Design review of a nanobody against a molybdopterin synthase sulfur carrier subunit

The starting design is a 120-residue nanobody that lies across the strands and adjoining loops of the molybdopterin synthase sulfur carrier subunit from Acidobacteriota. All structures and outcomes here come from computation, and none has been measured.

Target sequence: MKREICIRVMFFASTADVVGKRTIEVLVPEGSKSKELFDKLIAEFPELSDKKLLFAVNQEYANGNEVLRDGDEVAIFTPVSGG

Starting design: QVQLQESGGGSVQAGGSLRLSCVASGSSYILLAIDWYRQAPGKQRELVAGIFGREITYYGDFVKGRFTISRDNAKNTVYLQMDSLKPEDTAVYYCAAFFRTGSRSYEEYWGHGTQVTVSS

The two are predicted to dock like this:
Amino acid sequence: MKREICIRVMFFASTADVVGKRTIEVLVPEGSKSKELFDKLIAEFPELSDKKLLFAVNQEYANGNEVLRDGDEVAIFTPVSGG
Amino acid sequence: QVQLQESGGGSVQAGGSLRLSCVASGSSYILLAIDWYRQAPGKQRELVAGIFGREITYYGDFVKGRFTISRDNAKNTVYLQMDSLKPEDTAVYYCAAFFRTGSRSYEEYWGHGTQVTVSS
Repeated sequence: MKREICIRVMFFASTADVVGKRTIEVLVPEGSKSKELFDKLIAEFPELSDKKLLFAVNQEYANGNEVLRDGDEVAIFTPVSGG
Repeated sequence: QVQLQESGGGSVQAGGSLRLSCVASGSSYILLAIDWYRQAPGKQRELVAGIFGREITYYGDFVKGRFTISRDNAKNTVYLQMDSLKPEDTAVYYCAAFFRTGSRSYEEYWGHGTQVTVSS
């Protein structure tokens, strides 16, 4: 049985409003890639799919291929608004 | 204990520029983000801009390229350059800092605010 790891997810800009929370904890299997977490979040909070999203893992932009470790921090943003 | 100090507010004519500063001090906690919010009388507080980590930036929809957030990597200081100011930008501007305070604990701290007034 794979161990689960705990990921702290933080919501910034309008994503916090959509989710209604600033932070949550999410459990994923050890060895999960960041894309698996992103898909799980969109499934749990479908309103996020209406937005173009950017993700960061441990304060660096993420592309979904990052292997997650216990205690990793994942941040979610909307993109920069047009100007 | 954490202290946030905003500066750089003031009065300017429409079309002018101001540069706000936010300095965070008094904490051994890990600083994750500094955001700028604003609140005009009778309105809800709204996000202006933020910086997460070293280089991830985000802006409120109304900014439309007029403002730029940046940080001094060495000093927990964040700047908001505000150009092409409009009377609608008149508000109290607050910085807020988001810290990791434990392995799964986070805290958000707010400054006292700095007034920005843009006259037509």

Residues are numbered sequentially along each chain, without an antibody numbering scheme. The binder's CDR1 and CDR2 cover a largely hydrophobic patch formed by the target's M10, F12, A75 and F77, while nearby framework residues reach the target's A13 and S81. CDR3 meets a more charged surface that includes the target's R8, R22 and E73. Each variant is made from the parent, meaning the best design so far, and compared with it. All edits are in the binder.

For R54K, the model expects binding to hold. Neither arginine nor lysine at this CDR2 position makes a lasting contact with the target, and the positive charge is kept, so the interface has little to register. The parent stays as it is.

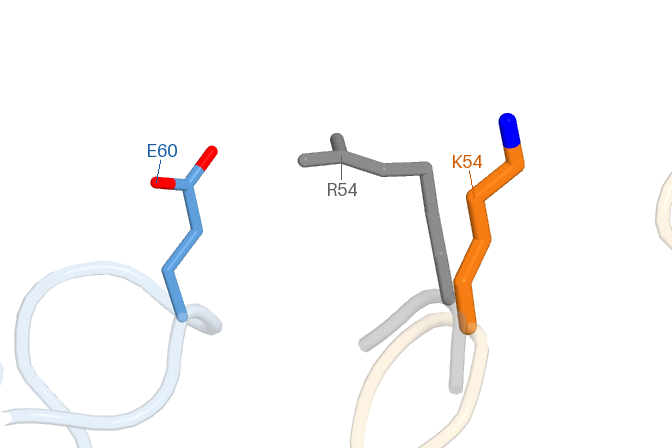
R54K is shown near the target's E60, with the old side chain in gray, the new one in orange and the target residue in blue. Here and below, any dashes link polar atoms that lie close in one sampled model; the discussion ignores those that don't recur across predictions.

In this binder, E108D is predicted to boost binding. The CDR3 glutamate forms a salt bridge with the target's R22, and so does the aspartate. Being one methylene shorter, aspartate may hold the charge at a better distance or give up less freedom on pairing, although the contacts alone do not explain the gain. E108D is carried forward.

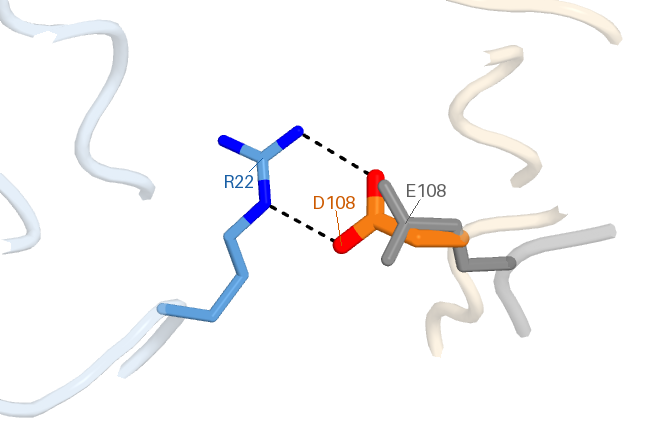
E108D is shown with the target's R22.

Once I34V/F52L is made, the modelled interaction with the target is strengthened. Position 34 in CDR1 has no regular target contact before or after. In CDR2, F52 spreads over the target's M10, F12, Q59, A75 and F77, whereas leucine keeps only F12 and Q59. The binder's F98 also gains the target's T23. A smaller side chain may let the surrounding loops settle more closely, but this variant cannot divide the credit between the edits. Both enter the parent.

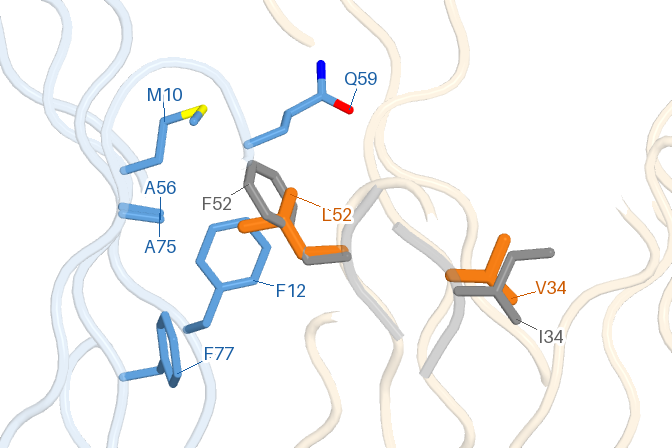
I34V/F52L is shown with the target's M10, F12, A56, Q59, A75 and F77.

What F98M/R100S does to predicted binding is weaken it severely. In the parent's CDR3, F98 rests against the target's M10, F12, R22 and T23, and R100 forms a salt bridge with the target's E73. The model cannot place the variant reliably, so there are no new contacts to interpret. Giving up an aromatic ring and a charge pair together plausibly leaves the loop poorly anchored, though the share of each is unknown. The pair is dropped.

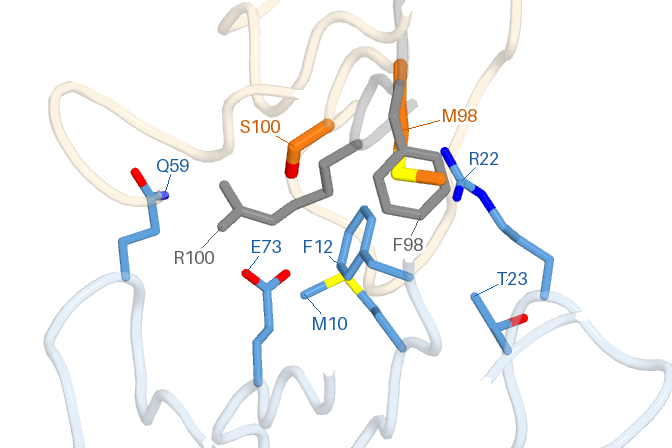
F98M/R100S is shown with the target's M10, F12, R22, T23, Q59 and E73.

As I read the prediction, G53D is a large loss for binding. The CDR2 glycine only grazes the target's Q59, while aspartate presses against it. That added contact may put a carboxylate where there is little room or water for it, and the loop may also need a backbone shape that glycine adopts easily. G53 stays.

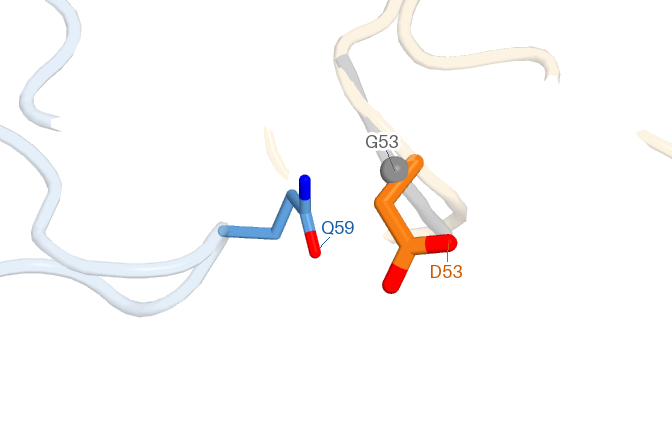
G53D is shown with the target's Q59.

Should Y29L/L52Y be adopted, the target is expected to be held more weakly. Position 29 in CDR1 stays clear of the interface with either residue. Tyrosine at 52 adds the target's M10, A75 and F77 to leucine's F12 and Q59, restoring the footprint phenylalanine had. The ring may crowd the site or bury its hydroxyl poorly, but an indirect effect of Y29L cannot be excluded. Neither edit is kept.

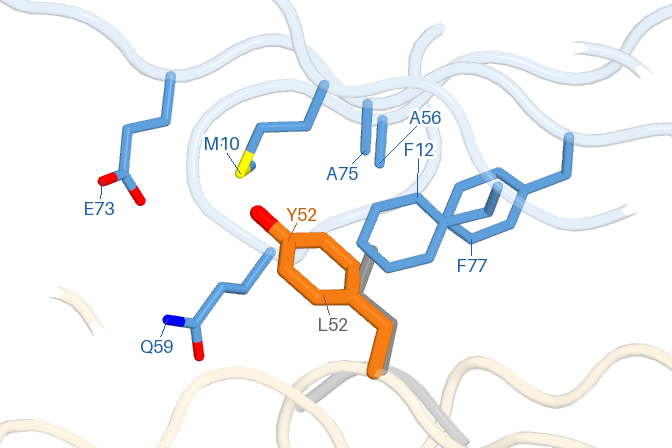
L52Y is shown with the target's M10, F12, A56, Q59, E73, A75 and F77.

For Y58W, the model expects binding to rise. In the parent, this CDR2 tyrosine contacts only the target's F12. Tryptophan retains F12 and extends to the target's A13, F77 and P79. These are all nonpolar side chains, so the broader indole probably fills hydrophobic space that tyrosine leaves open. Y58W joins the parent.

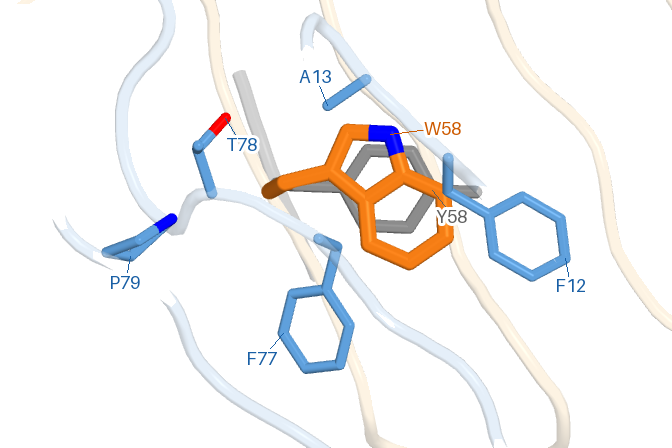
Y58W is shown with the target's F12, A13, F77, T78 and P79.

In this binder, E55D/T101S does not appreciably alter predicted binding. Either acid at CDR2 position 55 just brushes the target's Y61, and CDR3 position 101 has no consistent contact either way. Elsewhere, the salt bridge between the binder's D35 and the target's R22 disappears at no evident cost, perhaps because the binder's D108 also pairs with that arginine. The parent is unchanged.

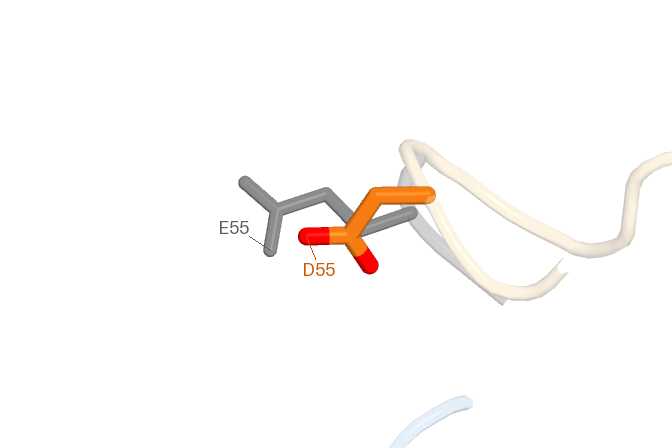
E55D is shown with no target residue close enough to draw.

Once D108E is made, the computed interaction with the target is undermined. This reversal keeps the salt bridge with the target's R22, so again the contacts do not distinguish the two acids. Aspartate is now favored both with and without the intervening edits, which suggests that the length of the side chain matters as well as its charge. D108 is retained.

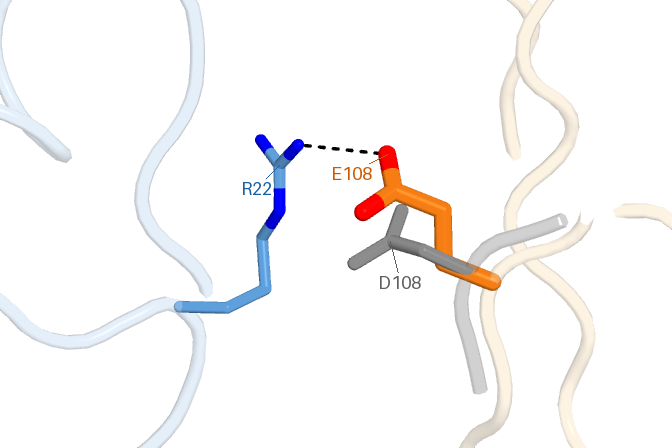
D108E is shown with the target's R22.

What R54K does to the current parent's predicted binding is leave it much as it is. Position 54 still has no settled partner on the target, and the two basic residues appear interchangeable here. The edit is not taken up.

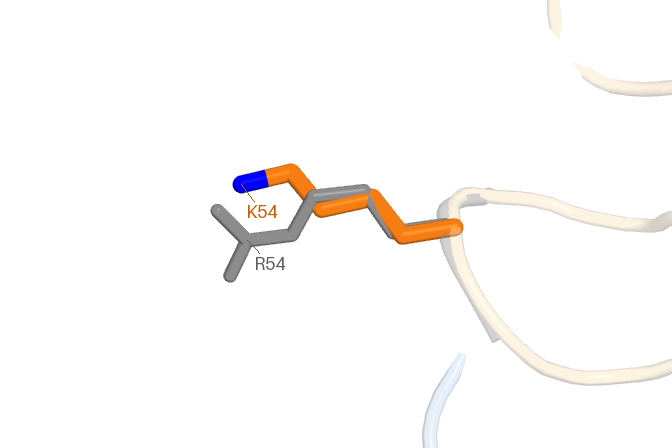
R54K is shown with no target residue within drawing range.

Going by the model, G102P is a non-event for binding. Neither residue at this CDR3 position engages the target, but the contacts around it shift. The backbone hydrogen bond with the target's R8 passes from the binder's S103 to R104, which also bonds to the backbone of the target's G71. The binder's L32 meets the target's M10 as well. Proline seems to rearrange the loop tip without net benefit, and G102 remains.

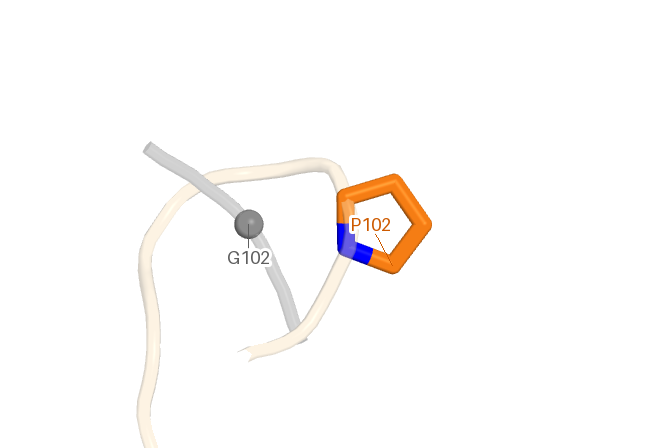
G102P is shown without target residues, as none lies close enough.

Should R100E/R104S be adopted, the model has the target held far more weakly. Glutamate at 100 trades the salt bridge with the target's E73 for one with the target's R8, but leaves a negative charge beside E73. Serine at 104 removes a positive charge from beside R8, yet keeps only glancing contact with R8 and the target's E25. The binder's S103 loses its hydrogen bond to R8, and its Y106 no longer lies against E73. Repulsion from E73 is a plausible cause, though the edits are not tested apart. Both are discarded.

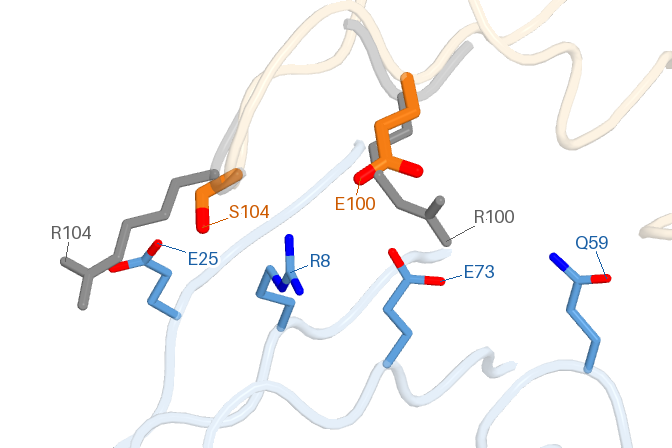
R100E/R104S is shown with the target's R8, E25, Q59 and E73.

For L52F, the model expects binding to fall. Phenylalanine adds the target's M10 and A75 to F12 and Q59, and the binder's L32 also reaches M10. This variant isolates position 52 and favors leucine despite its smaller footprint, in line with both earlier results there. I infer that an aromatic ring is too bulky to sit comfortably. L52 stays.

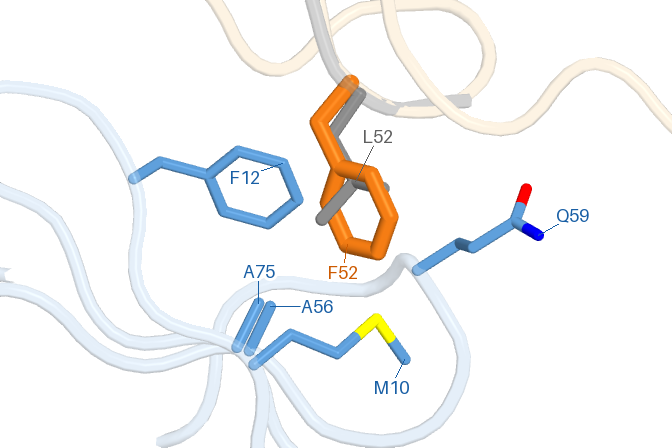
L52F is shown with the target's M10, F12, A56, Q59 and A75.

In this binder, Y106L sharply reduces predicted binding. The CDR3 tyrosine lies against the target's R8, T23 and E73 and hydrogen bonds to E73. Leucine touches R8 and the target's M10, and has no hydroxyl to offer. The binder's R104 and D108 pick up contacts, but its L52, I56 and W58 lose the target's F12, Q59 and A13, respectively. Changes that far away suggest that Y106 helps set the angle of the whole binder. The tyrosine is kept.

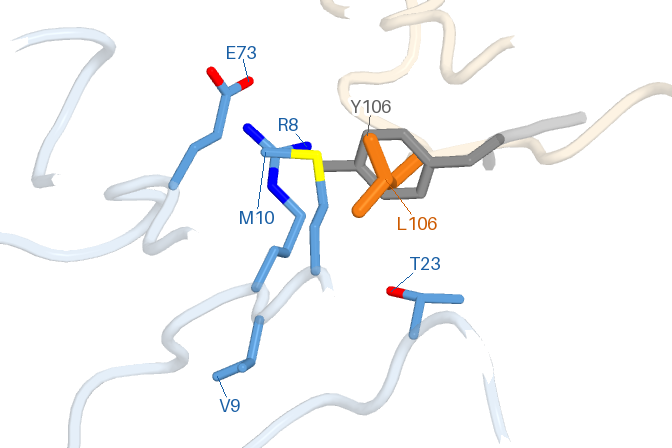
Y106L is shown with the target's R8, V9, M10, T23 and E73.

Once S103A is made, the modelled interaction is preserved about as in the parent. This CDR3 residue bonds to the target's R8 through its backbone, which alanine does equally well. The serine hydroxyl appears dispensable, but with no gain the edit is not adopted.

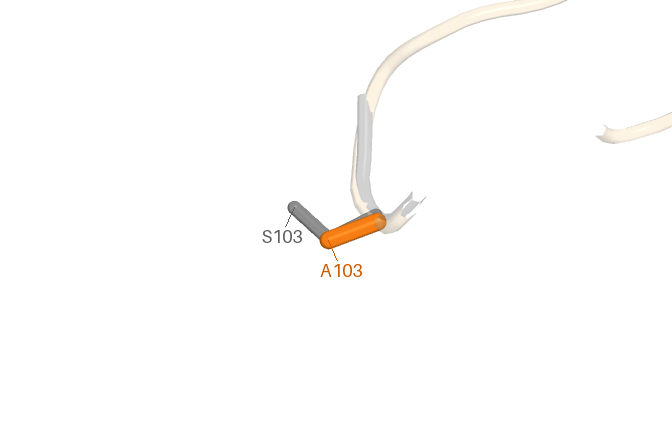
S103A is shown with no target residue near enough to include.

What R104P does to computed binding is leave it essentially as is. Proline keeps contact with the target's R8 and removes the like charge beside it, while the binder's S103 loses its backbone bond to R8. These effects may cancel, or both may be small. Arginine is evidently not required here, which points toward R100E in the earlier double edit without proving it. The parent stands.

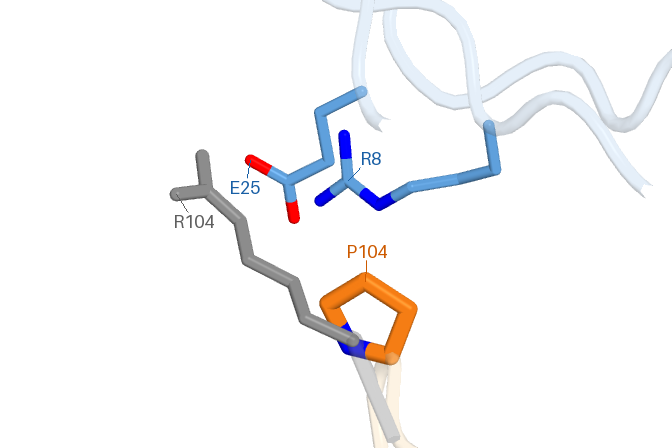
R104P is shown with the target's R8 and E25.

By this prediction, I56Q is a heavy loss for binding. The CDR2 isoleucine nestles among the target's Q59, E60, Y61 and F77. Glutamine contacts the same residues and adds a hydrogen bond to the backbone of Q59. That bond probably cannot repay the cost of replacing a branched hydrocarbon with a flexible amide beside aromatic rings. I56 is retained.

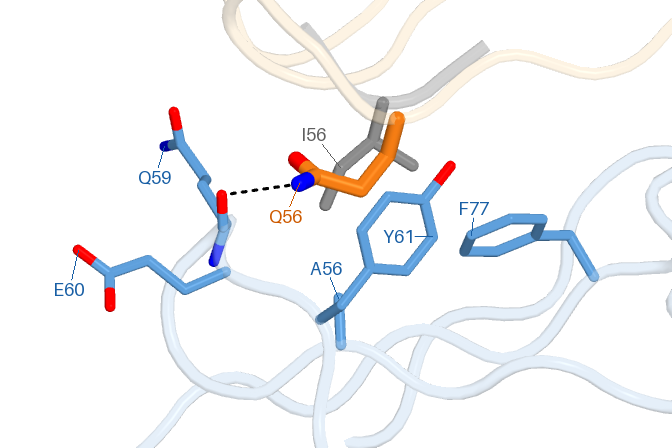
I56Q is shown with the target's A56, Q59, E60, Y61 and F77.

Should Y59K/R100Y be adopted, the target is predicted to be held much more weakly. Lysine at CDR2 position 59 keeps tyrosine's backbone hydrogen bonds with the target's P79 and S81. Tyrosine at 100 gives up the salt bridge with the target's E73 and hardly reaches the target's R8. The binder's F98 loses the target's T23, its S103 loses the bond to R8, and its Y106 no longer rests against E73. The disruption centers on CDR3, which suggests R100Y, although Y59K may contribute. Neither is carried forward.

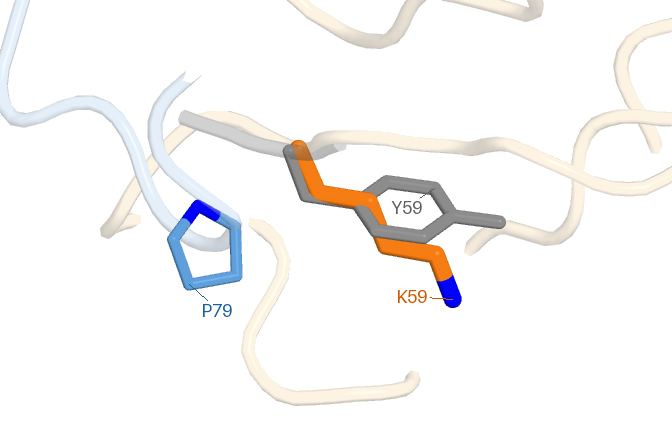
Y59K is shown with the target's P79.

The best design overall is I34V/F52L/Y58W/E108D. It is predicted to bind far better than the starting design, and its interface is modelled with confidence.

Final design: QVQLQESGGGSVQAGGSLRLSCVASGSSYILLAVDWYRQAPGKQRELVAGILGREITWYGDFVKGRFTISRDNAKNTVYLQMDSLKPEDTAVYYCAAFFRTGSRSYEDYWGHGTQVTVSS

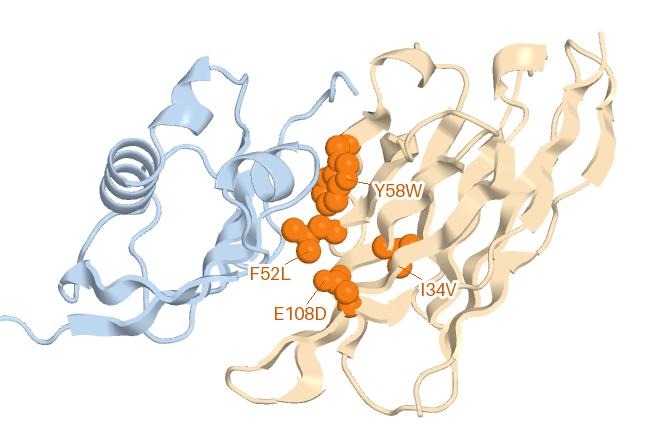
The whole final complex is shown with the target in pale blue, the binder in pale orange and the side chains that differ from the start as orange spheres.

The predictions favor a binder that covers the target's F12 and F77 region with hydrophobic side chains sized to each site. That means tryptophan at binder position 58, leucine in preference to an aromatic ring at 52, isoleucine over polar glutamine at 56, and glycine over aspartate at 53. Binder positions 59 and 61 add backbone hydrogen bonds along the target's C-terminal loop.

On the charged side, the predictions favor the shorter acid at binder position 108 for the target's R22, and tyrosine at 106 for the target's E73. The binder's R100 also looks worth keeping, since every variant that replaces it fares far worse, though each carries a second edit. The case for its F98 rests on broad contacts and one paired edit. Binder positions 54, 55 and 101 to 104 tolerate some substitutions without gain. Avoid placing an acid beside the target's E73, and avoid choosing a side chain merely because it touches more of the target or adds a hydrogen bond.